Side-chain swaps in a nanobody against a HicA family toxin

The target is a type II toxin-antitoxin system HicA family toxin from a Phycisphaerales bacterium.

Target sequence: MPLPKGLRPRQVVRALQRAGWTVARQAGGHLILSKPGRRPIPVPQHKTIKTGLLRRIIVEAGLTVDEFNDLR

Starting nanobody, numbered sequentially along the chain: QVQLVESGGGLVQAGGSLRLSCAASGYIDNFDTVGWFRQAPGKEREGVAAMLIDSGLLLYADSVKGRFTISRDKGKNTVYLQMDSLKPEDTATYYCAALEFDSSGGAYLHWGQGTQVTVSS

Co-folded model of the target and the binder:
């Protein structure tokens, strides 16, 4: 299953929220998403999410690429 | 320009209840997420409850789950936070927040001015 390219912050934030992550705060051009028992995940607010960063976000969220794609 | 105005804060005894309201100047349905944050003195602002507008999915911090309920009045431009079984550690300034995305998909988080909740033992 291919990792999507060219995602905007909306798609990433929506997927994380649907996976139970909440926006905990805003800092330095990033939304900081949190979930109990996990490290916070920073997501850029205003720029395209590069595939390397997207992959890290998906892994840190505890999702597979397929699960992420179903949630976005 | 989006404006969010909180009301309903106050002083309450432990075990008591309060209901916060958040009135928005724009239509709530235009946001992706509306929610509540709180900040106690000397602490970072933390998310408390959120509602995803398109799905109605509700999300809560573990510390308030089962005690707090986020809701909205369909047809009104208002979001509520019902806070039951209040504890002194719930004392904080409570902020309404709205997350919107612009046409390019960039994220903007809008904040109200806050309302104080103080829970005495």
């Amino acid at each position: 299953m291919p990792l999507p390219k060219g995602l905007r912050p909306r798609q990433v934030v929506r997927a994380l929220q649907r996976a139970g992550w909440t926006v905990a705060r805003q800092a330095g051009g990033h939304l900081i998403l949190s979930k109990p028992g996990r490290r916070p995940i920073p997501v850029p607010q205003h720029k395209t999410i590069k595939t390397g960063l997207l992959r890290r976000i998906i892994v840190e969220a505890g999702l597979t690429v397929d699960e992420f794609n179903d949630l976005r | 320009q989006v404006q969010l105005v909180e009301s309903g804060g106050g002083l309450v005894q432990a075990g008591g209840s309060l209901r916060l309201s958040c009135a928005a100047s724009g239509y709530i349905d235009n946001f992706d997420t509306v929610g509540w944050f709180r900040q106690a003195p000397g602490k970072e602002r933390e998310g408390v409850a959120a509602m995803l507008i398109d799905s109605g999915l509700l999300l809560y911090a573990d510390s308030v789950k089962g005690r707090f309920t986020i809701s909205r009045d369909k047809g009104k431009n208002t979001v509520y936070l019902q806070m039951d079984s209040l504890k002194p550690e719930d004392t904080a300034t409570y902020y309404c927040a709205a997350l919107e995305f612009d046409s390019s998909g960039g994220a903007y988080l809008h904040w109200g001015q806050g309302t104080q909740v103080t829970v005495s033992s």

All structures and all shifts in binding described here come from computation, and none has been checked by measurement.

We begin in the nanobody's CDR3 with Ala107→Gln + Leu109→Thr, and the predicted effect is strongly negative. In the parent sequence, Ala107 lies against the target's Gln45 and hydrogen-bonds to it through the backbone, while Leu109 rests on the target's Gln26 and Leu31. The variant has no reliable docked structure. Glutamine may crowd a close backbone pairing, or threonine may offer too little nonpolar surface, but we cannot separate the two.

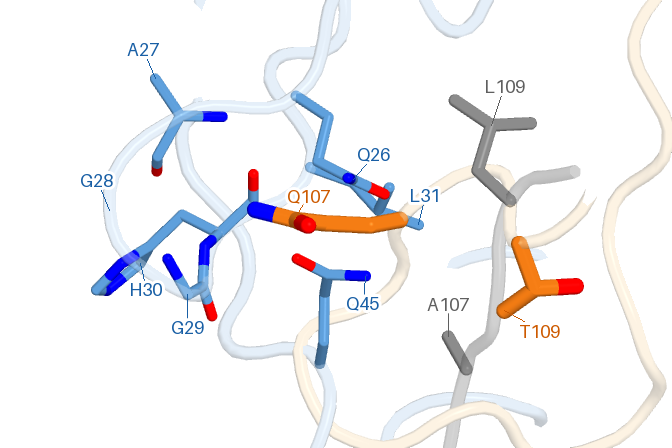
Ala107→Gln + Leu109→Thr laid onto the earlier pose near target Gln26, Leu31 and Gln45, with old side chains in gray, new ones in orange and target residues in blue. Throughout, dashed lines are the polar contacts of just the one model drawn; the description keeps to bonds found in a majority of the models.

Next comes Leu52→Ile + Ser104→Ala, in CDR2 and CDR3, which is predicted to destabilize the complex. Both positions keep their contacts: Ile52 sits against the target's Gln17, and the backbone of Ala104 bonds to the target's Arg8. The losses are elsewhere in CDR2, where Asp54 gives up its salt bridge to target Arg18 and Leu59 leaves target Gly20. Isoleucine's branch near the backbone may nudge that loop, though neither swap is tested alone.

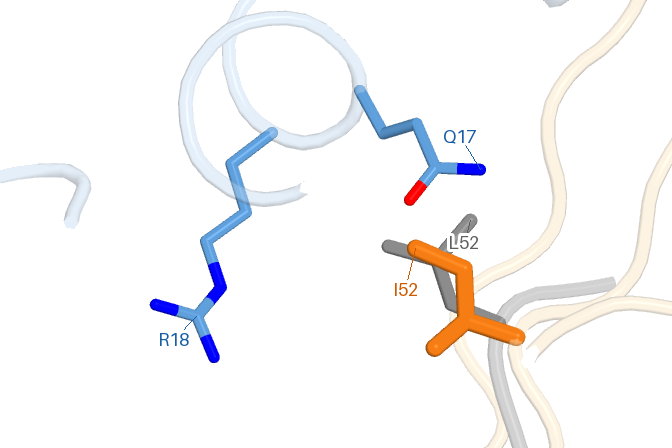
Leu52→Ile beside target Gln17 and Arg18.

For Leu59→Ile, in CDR2, the predicted effect is negative. Leucine spans the target's Gln17, Gly20 and Thr22, whereas isoleucine reaches only Gln17. The nanobody also loses its Asp54 salt bridge to target Arg18 and its Asp62 contact with target Pro36, although its Ala107 picks up target Leu31. These side chains are isomers, so shape and reach probably matter more here than greasiness.

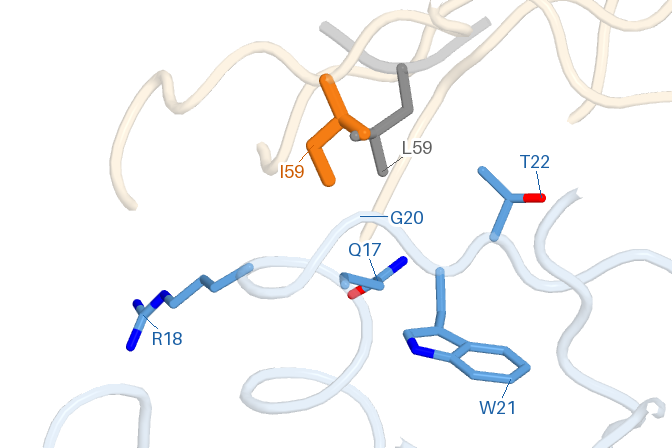
Leu59→Ile with target Gln17, Gly20 and Thr22.

Ala107→Thr, on its own, is predicted to destabilize the complex severely. Alanine's close approach and backbone bonds to the target's Gln45 give way to a model with no trustworthy binding position. Threonine adds only a methyl and a hydroxyl, so we can infer that there is very little room where these backbones meet.

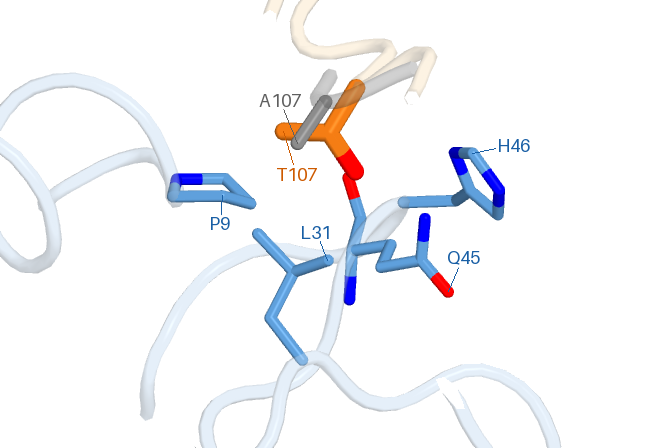
Ala107→Thr laid onto the earlier pose among target Pro9, Leu31, Gln45 and His46.

With Gly105→Asn + Leu109→Phe, both in CDR3, the predicted effect is negative. Asn105 preserves glycine's backbone bond to the target's Arg10 and adds packing against target Arg8 and Arg10. Phe109 keeps target Gln26 and Leu31 and extends to Val23. Meanwhile, the nanobody's Phe37 loses that same valine, and its Asp32 stops packing against target Arg14. Larger side chains may win local contacts by displacing their neighbors.

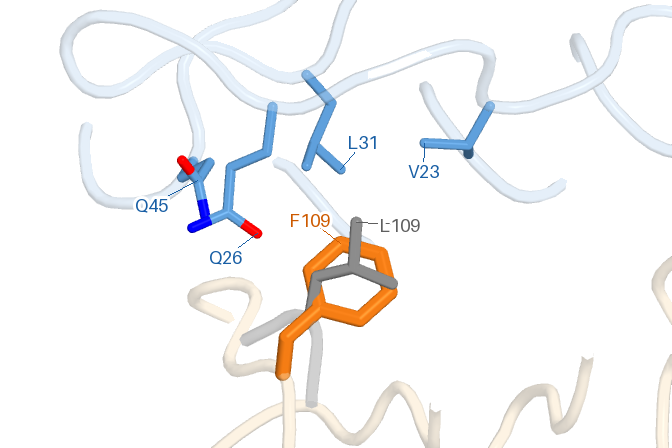
Leu109→Phe against target Val23, Gln26 and Leu31.

The CDR3 pair Leu99→Gly + Ala107→Tyr has a large negative predicted effect. The original Leu99 only grazes the target's Val13, Gln17, Val23 and Leu31, and the variant cannot be placed with confidence. Glycine could leave a cavity or loosen the loop. Still, if threonine is too large to replace alanine beside target Gln45, a tyrosine ring may be explanation enough.

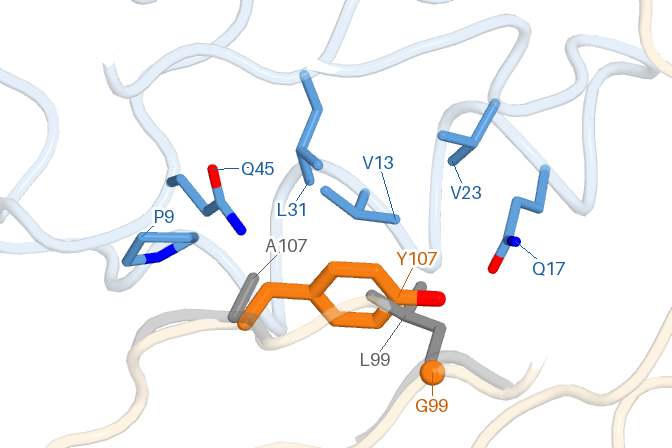
Leu99→Gly + Ala107→Tyr with target Val13, Val23, Leu31 and Gln45.

Now take Ile28→Thr + Gly106→Tyr, which is predicted to stabilize the complex. Position 28, in CDR1, has no lasting contact with the target before or after. In CDR3, Gly106 merely brushes the target, but tyrosine lies against its Pro9, His46 and Lys47, and the neighboring Ala107 gains a backbone bond to target His46. An aromatic ring suits proline, histidine and the hydrocarbon stem of lysine, making it the likelier contributor, though it is not isolated here. This variant becomes the parent sequence.

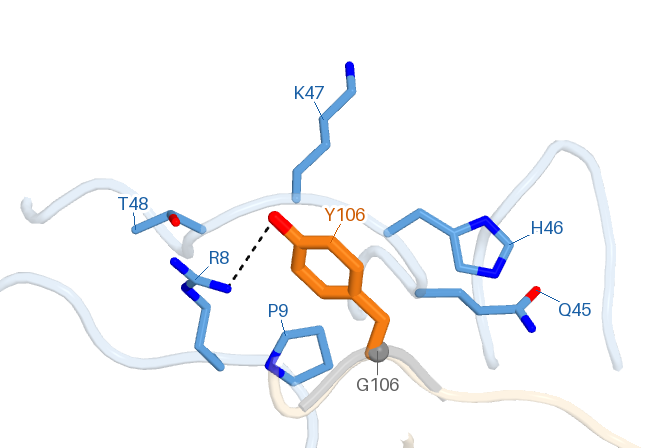
Gly106→Tyr beside target Pro9, His46 and Lys47.

Ser104→Ile + Gly105→Ser, in CDR3, is predicted to destabilize the complex greatly. Ile104 loses the backbone bond to the target's Arg8 and hardly meets that residue. Ser105 retains the backbone bond to target Arg10 and packs against both arginines, but the nanobody's Leu109 comes off target Leu31. A branched residue followed by the loss of a flexible glycine may distort this stretch of the loop.

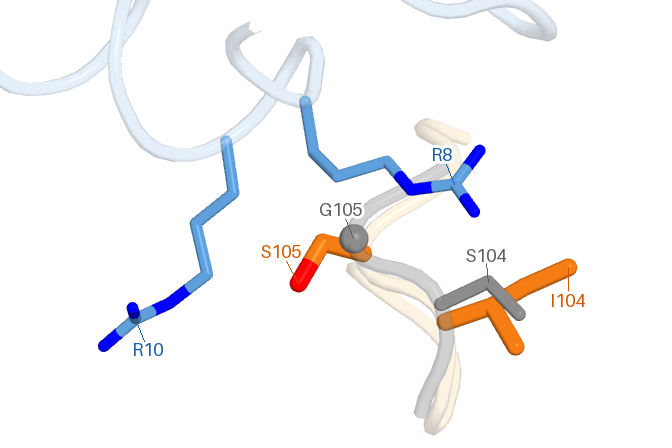
Ser104→Ile + Gly105→Ser next to target Arg8 and Arg10.

What about a charge, with Tyr106→Glu? The predicted effect is negative. Glutamate forms a salt bridge with the target's Arg8, and both touches and hydrogen-bonds to its His46. However, the ring's contacts with target Pro9 and Lys47 disappear, as does the bond from the nanobody's Ala107 to target His46. Even among basic residues, broad packing seems to be worth more than an ion pair that must compete with water.

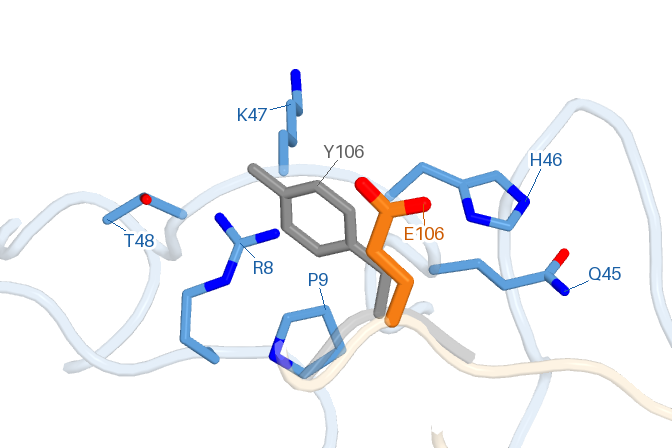
Tyr106→Glu with target Arg8, Pro9, His46 and Lys47.

The variant Tyr106→Phe + Tyr108→Ser is predicted to destabilize the complex. Phe106 keeps the tyrosine's packing partners and adds the target's Arg8. Further along CDR3, Tyr108 had rested on target His46, while serine only skims target Gln45. Losing that second ring is the more visible cost, but the missing hydroxyl at 106 could also contribute.

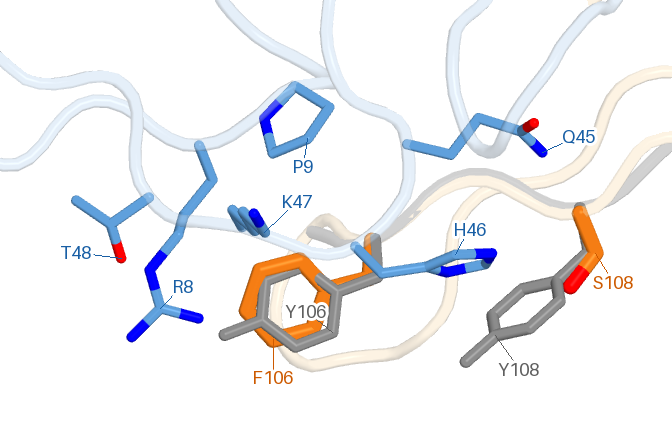
Tyr106→Phe + Tyr108→Ser around target Arg8, Pro9, His46 and Lys47.

For Leu57→Arg + Tyr106→Gly, the predicted effect is negative and large. In CDR2, Leu57 is only lightly in touch with the target's Gln17 and Arg18, and arginine gains a hydrogen bond to the Arg18 backbone. Returning to glycine at 106 removes the packing on target Pro9, His46 and Lys47, along with the Ala107 bond to target His46. That fits an important role for the ring, although placing a positive charge near a target arginine may carry its own cost.

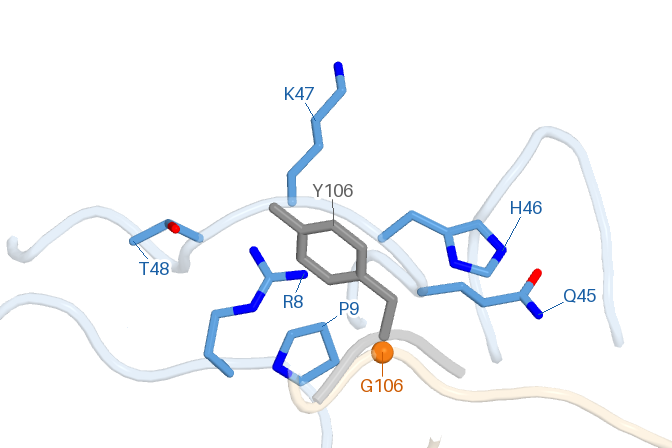
Tyr106→Gly near target Pro9, His46 and Lys47.

Asp54→Tyr, in CDR2, is predicted to leave the complex about as stable as before. The aspartate formed salt bridges in the starting design, but in this parent sequence it scarcely reaches the target's Arg14. Tyrosine packs along target Arg14 and Arg18 and hydrogen-bonds to the latter. The contacts do not explain why this brings no clear gain, and the swap is not retained.

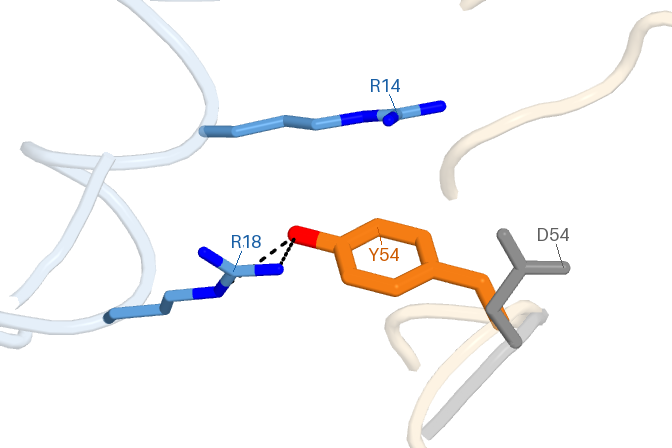
Asp54→Tyr beside target Arg14 and Arg18.

Leu52→Asn has a negative predicted effect. Leucine lies against Gln17 on the target's helix, whereas asparagine makes only glancing contact, and a new contact between the nanobody's Leu99 and target Leu31 does not make up the difference. A polar neighbor does not necessarily call for a polar partner: here the glutamine seems to serve as a surface to pack against.

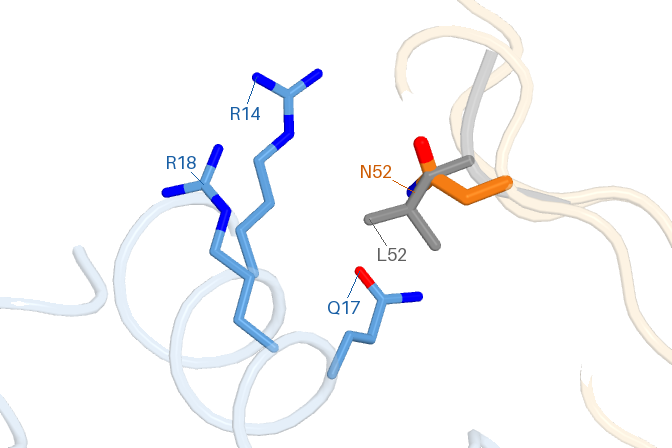
Leu52→Asn with target Arg14, Gln17 and Arg18.

Leu52→Tyr + Ala107→Tyr is predicted to destabilize the complex sharply. In the parent sequence, Leu52 meets the target's Gln17, while Ala107 fits against target Leu31 and Gln45 and makes backbone bonds to Gln45 and His46. With both rings in place, no dependable binding arrangement emerges. This matches the other enlargements at 107, so it tells us little about tyrosine at 52.

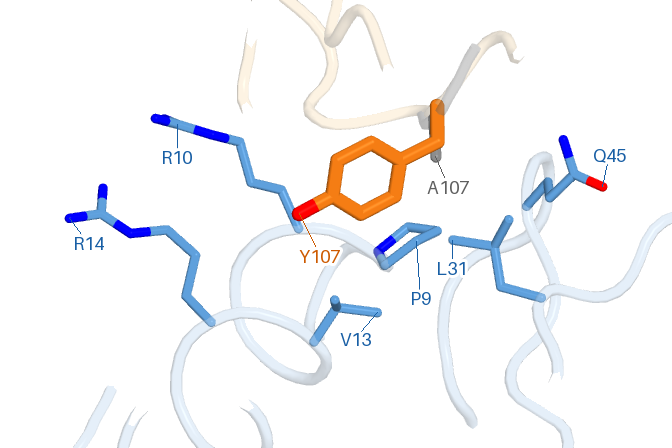
Ala107→Tyr near target Pro9, Val13, Leu31 and Gln45.

With Leu59→Arg, the predicted effect is positive. Arginine gives up leucine's packing on the target's Gln17 and Thr22, keeps Gly20, and hydrogen-bonds to the Gln17 backbone. The nanobody's Asp32 also gains a hydrogen bond to that glutamine. A long, flexible donor can plausibly reach a backbone carbonyl near the end of the helix, something neither leucine nor isoleucine offers. We carry Arg59 into the parent sequence.

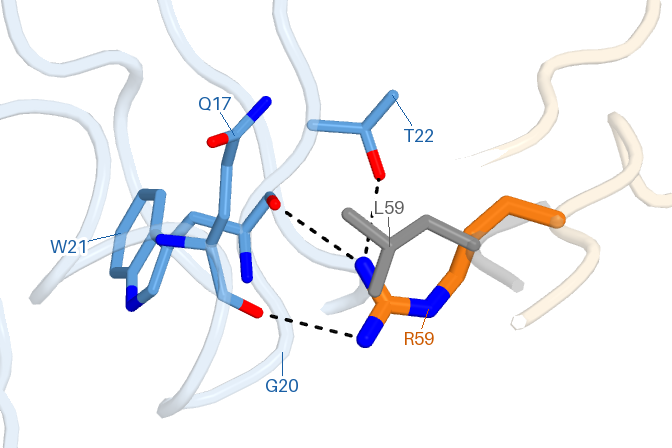
Leu59→Arg alongside target Gln17, Gly20 and Thr22.

Asp54→Tyr + Phe101→Tyr is predicted to stabilize the complex. Asp54 has no persistent target contact by now, and tyrosine packs on the target's Arg14. In CDR3, Tyr101 keeps phenylalanine's contact with target Arg10 but lets go of Val13. Elsewhere, the nanobody's Leu99 settles on target Leu31, and its Leu109 gains packing on target Arg25 and a backbone bond to Gln26. Its Asp32 bond to target Gln17 and Glu44 salt bridge to target Arg25 are lost.

Tyr54 alone was neutral, which hints at a role for Tyr101, but that was before Arg59, so the credit stays with the pair. Both swaps join the parent sequence.

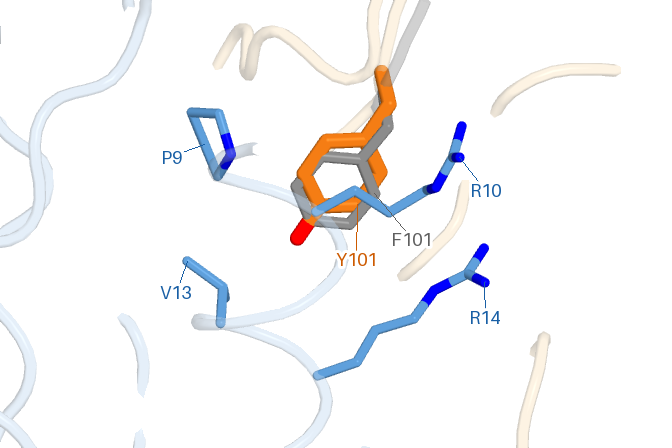
Phe101→Tyr with target Arg10, Val13 and Arg14.

For Tyr54→Asn + Gly105→Arg, the predicted effect is strongly negative. Asn54 loses the ring's contact with the target's Arg14. Arg105 loses glycine's backbone bond to target Arg10 and only just reaches that residue, and the whole nanobody docks differently. A bulky positive side chain near target Arg8 and Arg10 is a plausible cause, though the two swaps cannot be disentangled.

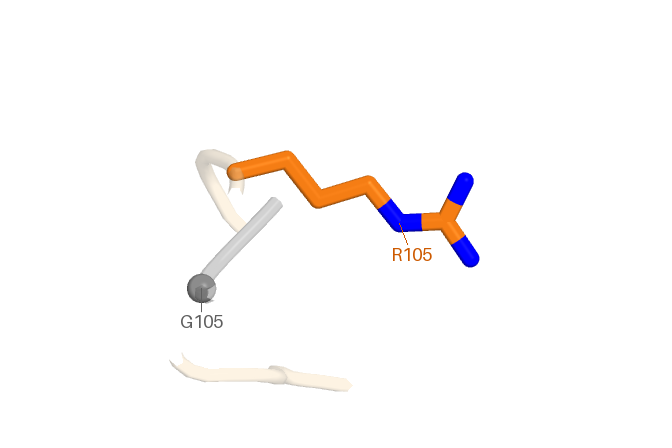
Gly105→Arg, with the old binder laid onto the new pose and no target residue close enough to be drawn.

Tyr101→Thr + Tyr106→Lys is predicted to destabilize the complex heavily. It removes one CDR3 ring from the target's Arg10 and another from its Arg8, Pro9, His46 and Lys47, and the resulting placement is too uncertain to interpret. Lost packing probably matters, and lysine may add repulsion on an already basic surface.

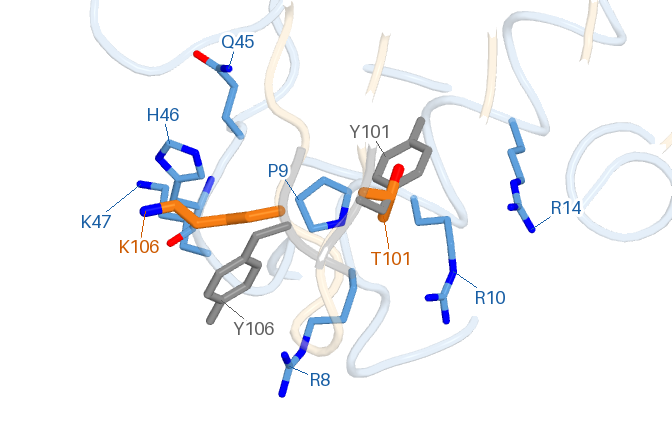
Tyr101→Thr + Tyr106→Lys laid onto the earlier pose near target Arg8, Pro9, Arg10, His46 and Lys47.

The best design overall therefore carries Ile28→Thr + Asp54→Tyr + Leu59→Arg + Phe101→Tyr + Gly106→Tyr. It is predicted to form a far more stable complex than the starting nanobody, with a confidently modelled interface.

Its sequence is: QVQLVESGGGLVQAGGSLRLSCAASGYTDNFDTVGWFRQAPGKEREGVAAMLIYSGLLRYADSVKGRFTISRDKGKNTVYLQMDSLKPEDTATYYCAALEYDSSGYAYLHWGQGTQVTVSS

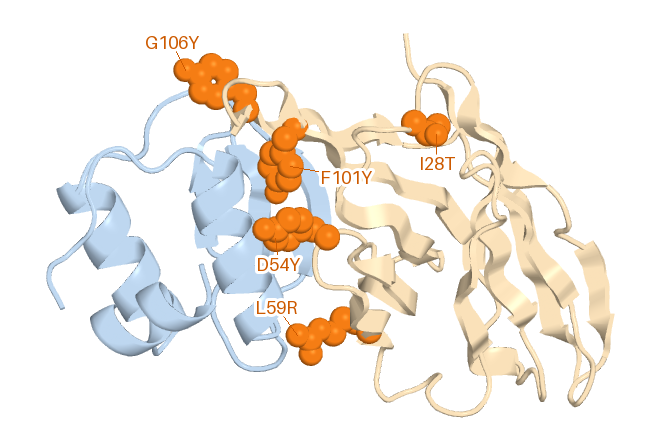
The whole final complex, with the target in pale blue, the nanobody in pale orange and the side chains that differ from the start as orange spheres.

So what does this target want? The predictions favor a CDR3 that brings its backbone close to the target's Arg8, Arg10, Gln45 and His46, using small residues at nanobody positions 104, 105 and especially 107. Around these they favor rings: Tyr106 against target Arg8, Pro9, His46 and Lys47, Tyr108 on target His46, and Tyr101 on target Arg10. The nanobody's Leu99, Leu109 and framework Phe37 supply nonpolar packing on the target's strands.

Along the target's helix, the predictions favor leucine at nanobody position 52 against Gln17, and arginine at 59 to reach the Gln17 backbone. Tyr54 on target Arg14 is favored only as part of a pair with Tyr101. In CDR1, Asp32 keeps a salt bridge to target Arg14 and Thr33 a hydrogen bond to target Gln17, though neither was varied.

The predictions argue against enlarging the nanobody's Ala107, shortening its reach at 59, putting asparagine at 52, or trading the ring at 106 for a charge. With less certainty, since those swaps came in pairs, they also discourage adding bulk at 104 and 105 or stripping the rings from 101 and 108. Above all, they favor added packing that leaves the CDR3 backbone bonds intact.